Nanobody variants against a Brachyspira methyltransferase

The target is an FkbM family methyltransferase from Brachyspira.

Target sequence: MNYIKNINQVKNKNIIDAGGYIGDSAIVFSDYTDKNIYSFEPFLQNYNLMLKTVELNKKNNIIPVNMALGNENKEISIYSNSDTANSGLSVETKQSDINSFENKVKMVTLDSYVKENNIEVGLIKTDLEGFEQSFLKGALETIKEQKPVLIISIYHNYSDFFEIKPMIENLNLGYKFRIIKNRLNKVISETKLLAEIY

Starting nanobody: QVQLVESGGGLVQPGGSLRLSCAASGSTDSIVLIGWYRQAPGEQRESVASMNQWGNTDYADSVKGRFTISRDNAKNTVALQMNSLKPEDTAVYYCHAFAIIRGRLYSYWGQGTQVTVSS

Co-folded model of the target and the binder:
Amino acid sequence: MNYIKNINQVKNKNIIDAGGYIGDSAIVFSDYTDKNIYSFEPFLQNYNLMLKTVELNKKNNIIPVNMALGNENKEISIYSNSDTANSGLSVETKQSDINSFENKVKMVTLDSYVKENNIEVGLIKTDLEGFEQSFLKGALETIKEQKPVLIISIYHNYSDFFEIKPMIENLNLGYKFRIIKNRLNKVISETKLLAEIY
Amino acid sequence: QVQLVESGGGLVQPGGSLRLSCAASGSTDSIVLIGWYRQAPGEQRESVASMNQWGNTDYADSVKGRFTISRDNAKNTVALQMNSLKPEDTAVYYCHAFAIIRGRLYSYWGQGTQVTVSS
């Protein structure tokens, strides 16, 4: 987080955690704001663990949201595979898997959620397992109006390296871009796009 | 505040059935997850079944196919239908809810109801 030039401006604003998983990253981000972290996780098993994580760590400014973030408001089907080694917990369907279990979840755009809940957004972080572009299409008005710091995972899909930066750059808001790689252990590398206006 | 009151526990023979009920009152619109835990003597409390505000359910592997969580929104009740009961299902069953009230997460427990499965 020391790499964010505008981190002090985030302190008085809310954070959007798109792809909250079990809440572990939201715990880390909670130290950077006096406001709330809205952590979105569509899969019930992960959401259930997130609720327990937040309770155990006593981080009352984390707000777990059991919804998917995407490009439109609708109900979607998500699938989990509970009996194979290749079980996937993503918004993309694996309908060919005979043992998969369908769950219906509400998908919303970030723009509609922010407007309905009157949320002032200082930072948006994404780790959506390849749904980053769909999310961004549903977040464009929030980005235009509020100009938050953006931390976007770009290593899930090959096209993300070529397409996500232009999506934000073409808004012509004065965003400046950096590539950030975090190494968790010597085998793992994450590539993120950091976008800030300064 | 949320209050949870369980009912429906009792003694039953193996292979039998019981239906537990949890009546929720207070700030029930704030509930984001509600369900059932159980605790056998000398054991840690474990999750049995849960339901989110959209009606999606999650079950412990040990009860899948035998237990069904459901809700009656008109009565603010959540039920656990327990079929094909086994001696290892013997426990105190607790209703539990997570609620988000004014941007804060709260955890609420019922008093518990005893379920005993024995010959």

The structures and binding effects described here are plausible, but all are computed predictions rather than measurements.

The first variant puts Arg104→Asn in the nanobody's CDR3 (numbering runs sequentially along each chain) and ranks worse than the starting design, our initial baseline. Arg104 rests against the target's Asn60, in a loop. Asparagine may be too short to do the same, though the variant cannot be placed reliably on the target.

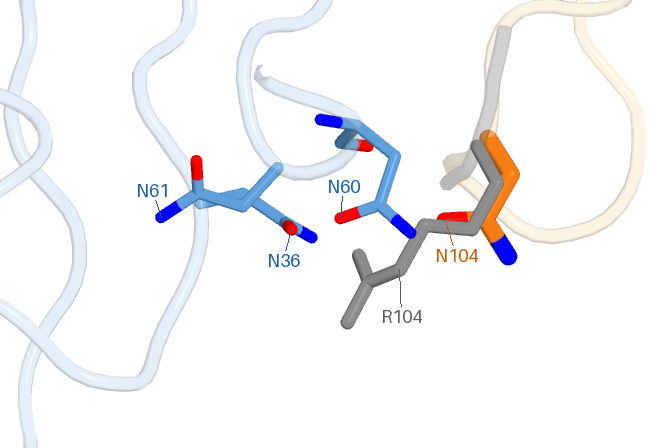
Arg104→Asn near target Asn36, Asn60 and Asn61, with the old side chain in gray, the new one in orange and target residues in blue. Here and below, any dashes link polar atoms that lie close in one sampled model; the text goes by what most predictions agree on, which may be fewer bonds.

Phe98→Ile, also in CDR3, is predicted to impair binding. The phenylalanine ring lies across Leu51, Lys52 and Glu55 on a target helix. The new contacts are uncertain, but a smaller, branched side chain would probably cover less of that surface.

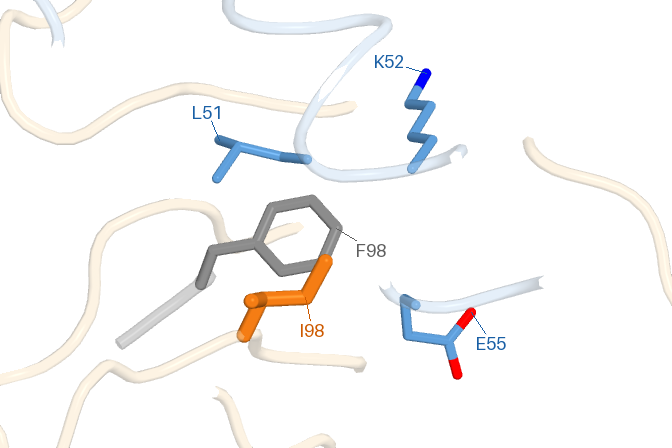
Phe98→Ile beside target Leu51, Lys52 and Glu55.

In CDR2, Asn52→Glu scores below the baseline. Asn52 touches the target's Leu44 and hydrogen bonds to its Asn66. No dependable structure emerges for the variant, although glutamate's added length and charge could plausibly upset a site that accommodates a neutral amide.

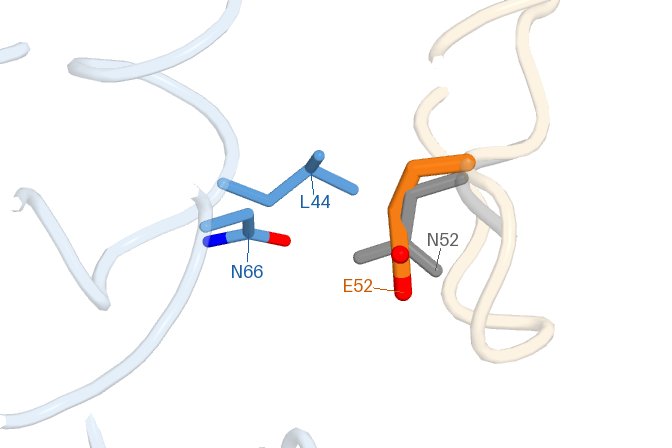
Asn52→Glu with target Leu44 and Asn66.

With Arg104→Ser, predicted binding is reduced. Serine has little of the reach that brings arginine against target Asn60. That may explain the result, but how this variant sits on the target is unresolved.

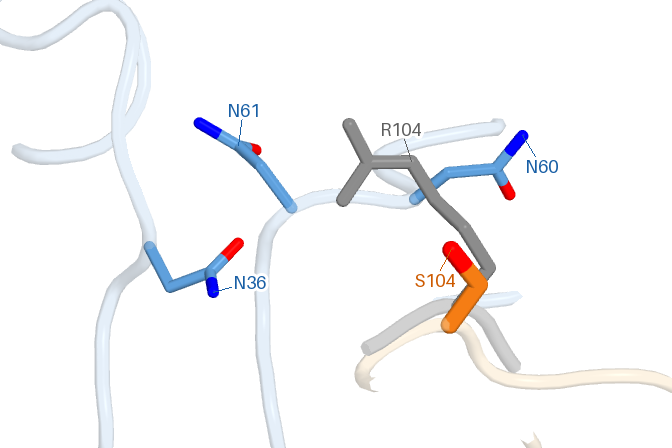
Arg104→Ser near target Asn36, Asn60 and Asn61.

Arg104→His ranks worse too, and its placement is also uncertain. Histidine is bulkier than serine, but its ring may be a poor substitute for a long, flexible, positively charged side chain beside target Asn60. The starting design remains the baseline.

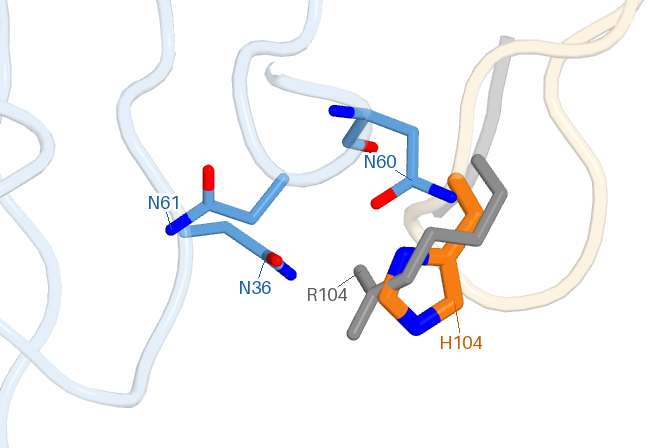
Arg104→His near target Asn36, Asn60 and Asn61.

Next door in CDR3, Gly103→Leu is predicted to improve binding greatly. Glycine, having no side chain, only grazes the target's Asn36, Asn60 and Ile63. Leucine settles against Ile63, on a strand, and burying these two hydrophobic side chains together is the likely source of the gain. This variant becomes the baseline.

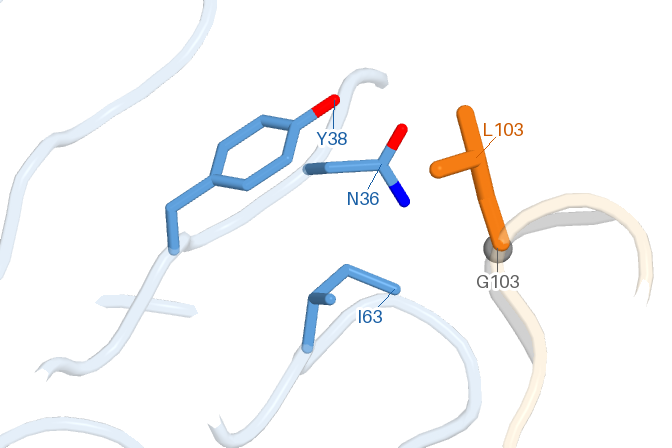
Gly103→Leu with target Asn36, Tyr38 and Ile63.

Asp58→Tyr, in CDR2, scores below the new baseline. Aspartate lies against target Leu44, whereas tyrosine leans on target Gln45 instead. Elsewhere, the nanobody's Tyr37 and Ser107 gain packing against the target's Lys52 and Glu55, respectively. The large ring may fit poorly beside Leu44, at a cost those additions do not repay.

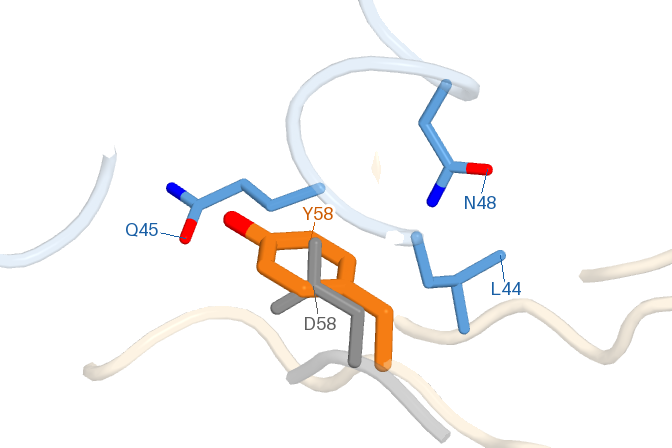
Asp58→Tyr beside target Leu44, Gln45 and Asn48.

With Phe98→Tyr, predicted binding is stronger. The ring keeps its contacts with the target's Leu51, Lys52 and Glu55, and the added hydroxyl forms a hydrogen bond to Glu55. The benefit probably comes from giving that carboxylate a partner while preserving the aromatic packing. Tyr98 joins Leu103 in the baseline.

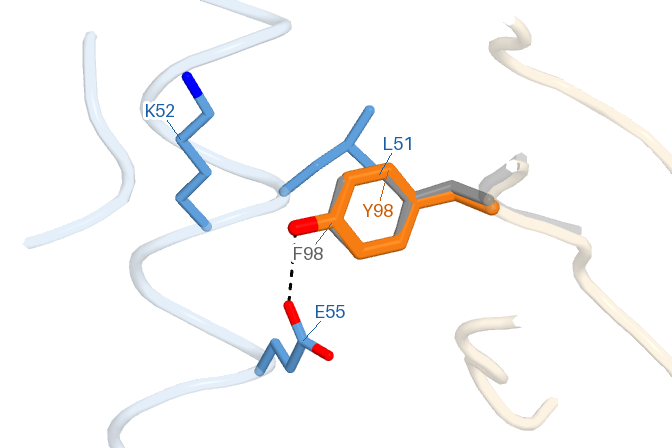
Phe98→Tyr beside target Leu51, Lys52 and Glu55.

Asp58→Ser ranks worse. Serine stays in contact with target Leu44 and adds a hydrogen bond to target Gln45, but over in CDR3, Leu103 loses its hold on target Ile63. A surface hydrogen bond must compete with water, so it may be worth less than the lost hydrophobic contact.

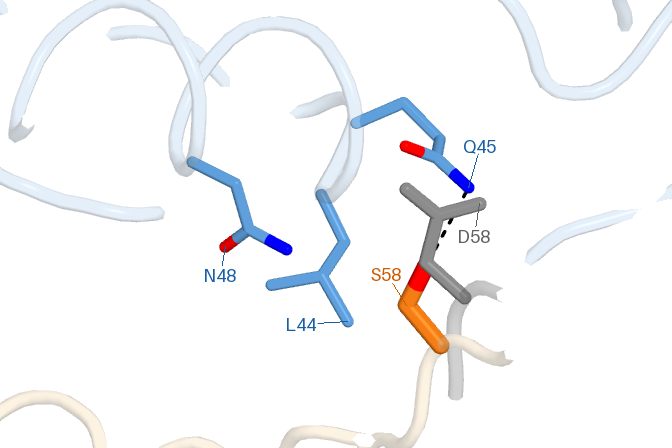
Asp58→Ser beside target Leu44, Gln45 and Asn48.

The CDR3 mutation Leu105→Gly scores far below the baseline. Leu105 nestles against Leu51 and Val54 on the target helix, and the variant has no trustworthy bound arrangement. Glycine removes the side chain and makes the backbone more flexible, so it probably both uncovers this hydrophobic patch and loosens the loop.

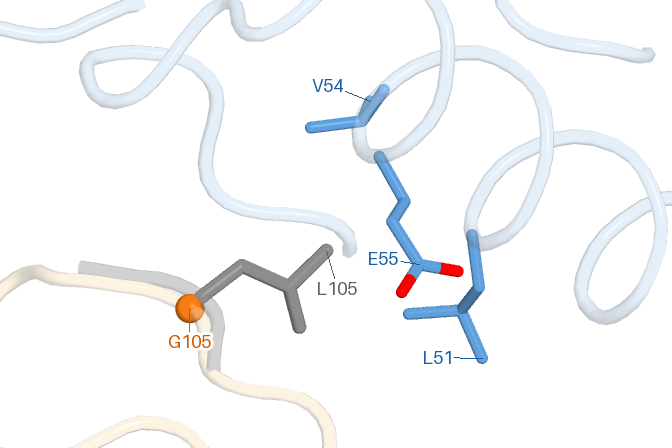
Leu105→Gly laid onto the baseline's pose, with target Leu51, Val54 and Glu55.

In CDR1, Val32→Ile is predicted to impair binding. In the current baseline, valine only brushes the target's Tyr47 and Leu51, and isoleucine makes similarly faint contact with these and with Pro64. Elsewhere, nanobody Asp58 gains a hydrogen bond to target Asn48, and nanobody Leu105 gains packing and a backbone hydrogen bond with target Asn60. These contacts do not explain the decline.

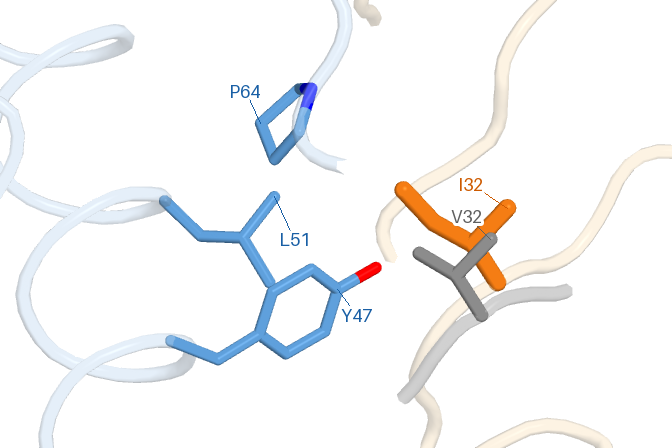
Val32→Ile with target Tyr47, Leu51 and Pro64.

After Ile100→Ser in CDR3, predicted binding is much weaker. Isoleucine presses against target Ile63, while the small, polar serine makes no lasting contact with the target. Nanobody Asp58 picks up a hydrogen bond to target Asn48, but that appears to be little compensation for the missing hydrophobic packing.

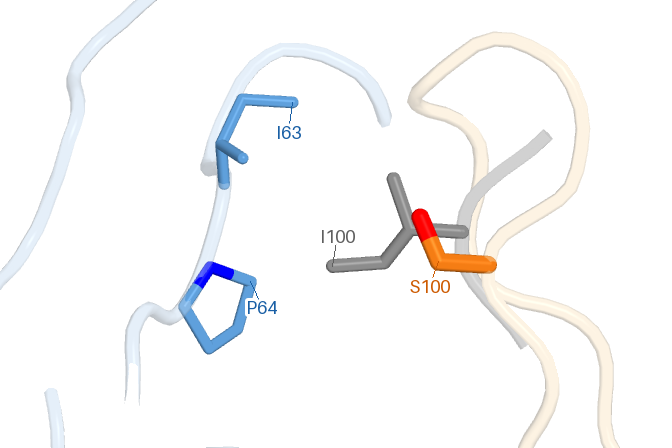
Ile100→Ser next to target Ile63 and Pro64.

Asp58→Leu scores above the baseline. Where aspartate meets only Leu44 of the target, leucine spreads across Leu44, Gln45 and Asn48. The nanobody's framework Lys64 also gains a salt bridge to target Asp83, while its Ser50 loses a hydrogen bond to target Asn48. Taken with the tyrosine and serine results, this suggests that a medium-sized hydrophobic side chain suits the spot, though the salt bridge may contribute. Leu58 is carried forward.

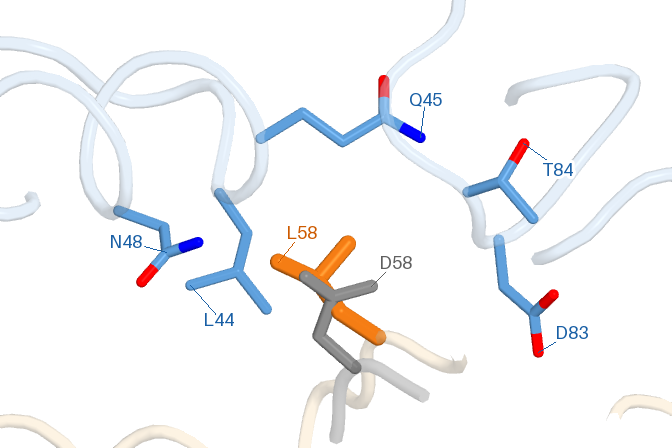
Asp58→Leu with target Leu44, Gln45, Asn48, Asp83 and Thr84.

Val32→Ala leaves predicted binding essentially unchanged. In this baseline, valine sits against the target's Tyr47 and Leu51, and alanine keeps only Tyr47. The lost contact may matter little because other nanobody residues also cover Leu51. The baseline retains valine.

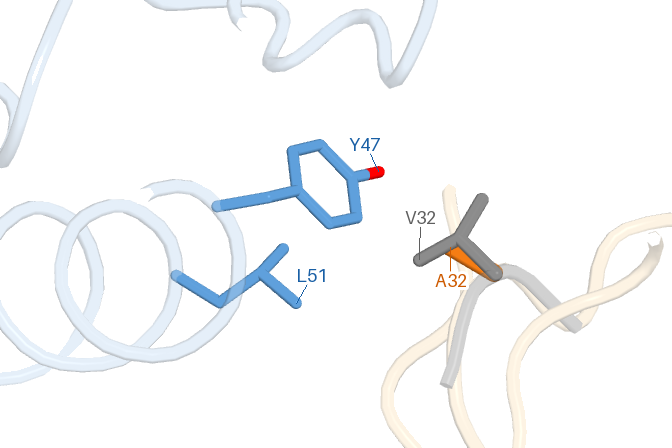
Val32→Ala with target Tyr47 and Leu51.

Arg104→Pro ranks far worse. Proline still touches target Asn60, as arginine does, but the nanobody's Ile100 comes away from target Ile63. Proline restricts the backbone, so it may reshape CDR3 at the expense of nearby hydrophobic packing.

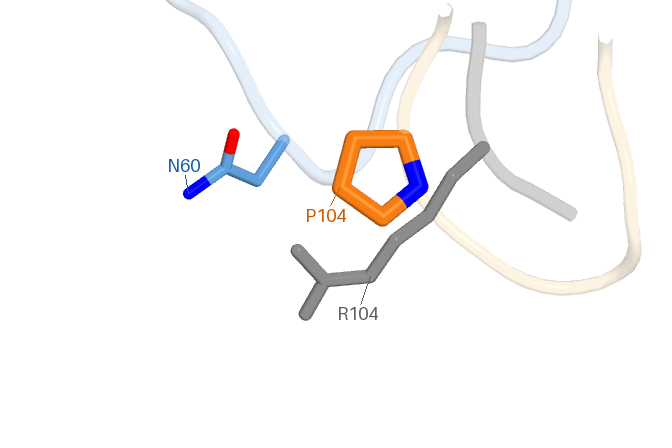
Arg104→Pro beside target Asn60.

With Leu105→Trp, predicted binding is sharply reduced. Leucine fits against the target's Leu51 and Val54, whereas the tryptophan variant cannot be positioned with any certainty. Its double ring is probably too large, and together with the glycine result this points to a site that is selective about size.

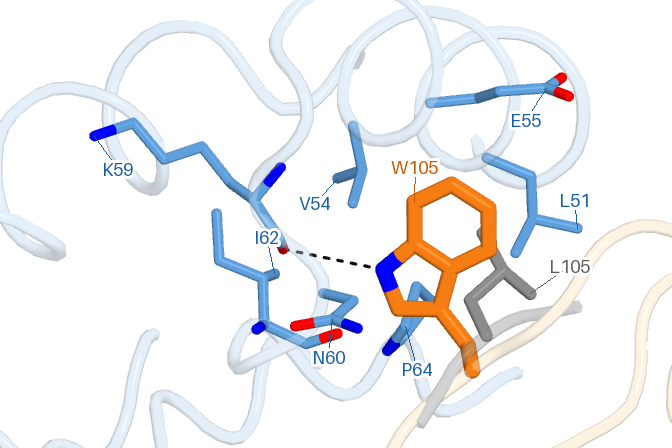
Leu105→Trp amid target residues including Leu51, Val54, Glu55 and Asn60.

The best design overall combines Asp58→Leu, Phe98→Tyr and Gly103→Leu. It ranks far better than the starting nanobody, and its interface is predicted with confidence.

Final nanobody: QVQLVESGGGLVQPGGSLRLSCAASGSTDSIVLIGWYRQAPGEQRESVASMNQWGNTLYADSVKGRFTISRDNAKNTVALQMNSLKPEDTAVYYCHAYAIIRLRLYSYWGQGTQVTVSS

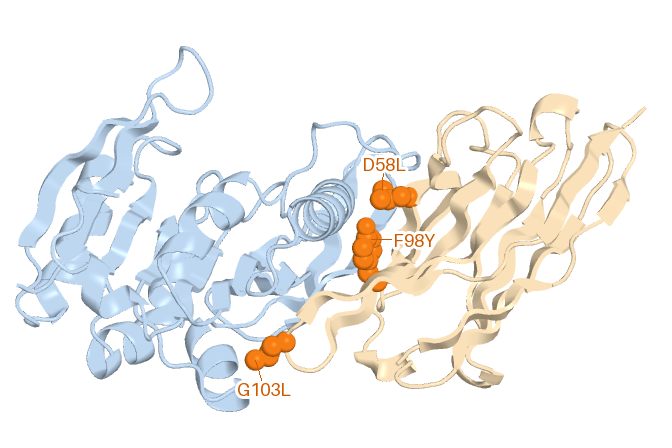
The whole final complex, with the target in pale blue, the nanobody in pale orange and the side chains that differ from the start as orange spheres.

Against this target, the predictions chiefly favor well-fitted hydrophobic contacts from CDR3. The nanobody's Ile100 and Leu103 cover target Ile63, and its Leu105 covers target Leu51 and Val54, with all three positions showing large effects. Nanobody position 98 does best with an aromatic ring that can also hydrogen bond to target Glu55. At position 104, beside target Asn60, arginine outranks every replacement tried.

In CDR2, the predictions favor leucine at position 58, against the target's Leu44, Gln45 and Asn48, and asparagine over glutamate at position 52, where it hydrogen bonds to target Asn66. The modelled interface also includes nanobody Trp54 against target Met67 and nanobody Lys64 paired with target Asp83, though no variant tests either. Position 32 in CDR1 tolerates alanine about as well as valine.

The changes to avoid in the nanobody, by these predictions, are serine at 100, glycine or tryptophan at 105, isoleucine at 32 or 98, tyrosine or serine at 58, and shorter side chains at 104, especially proline. An added hydrogen bond is not enough on its own, and appears most useful when the hydrophobic packing stays intact.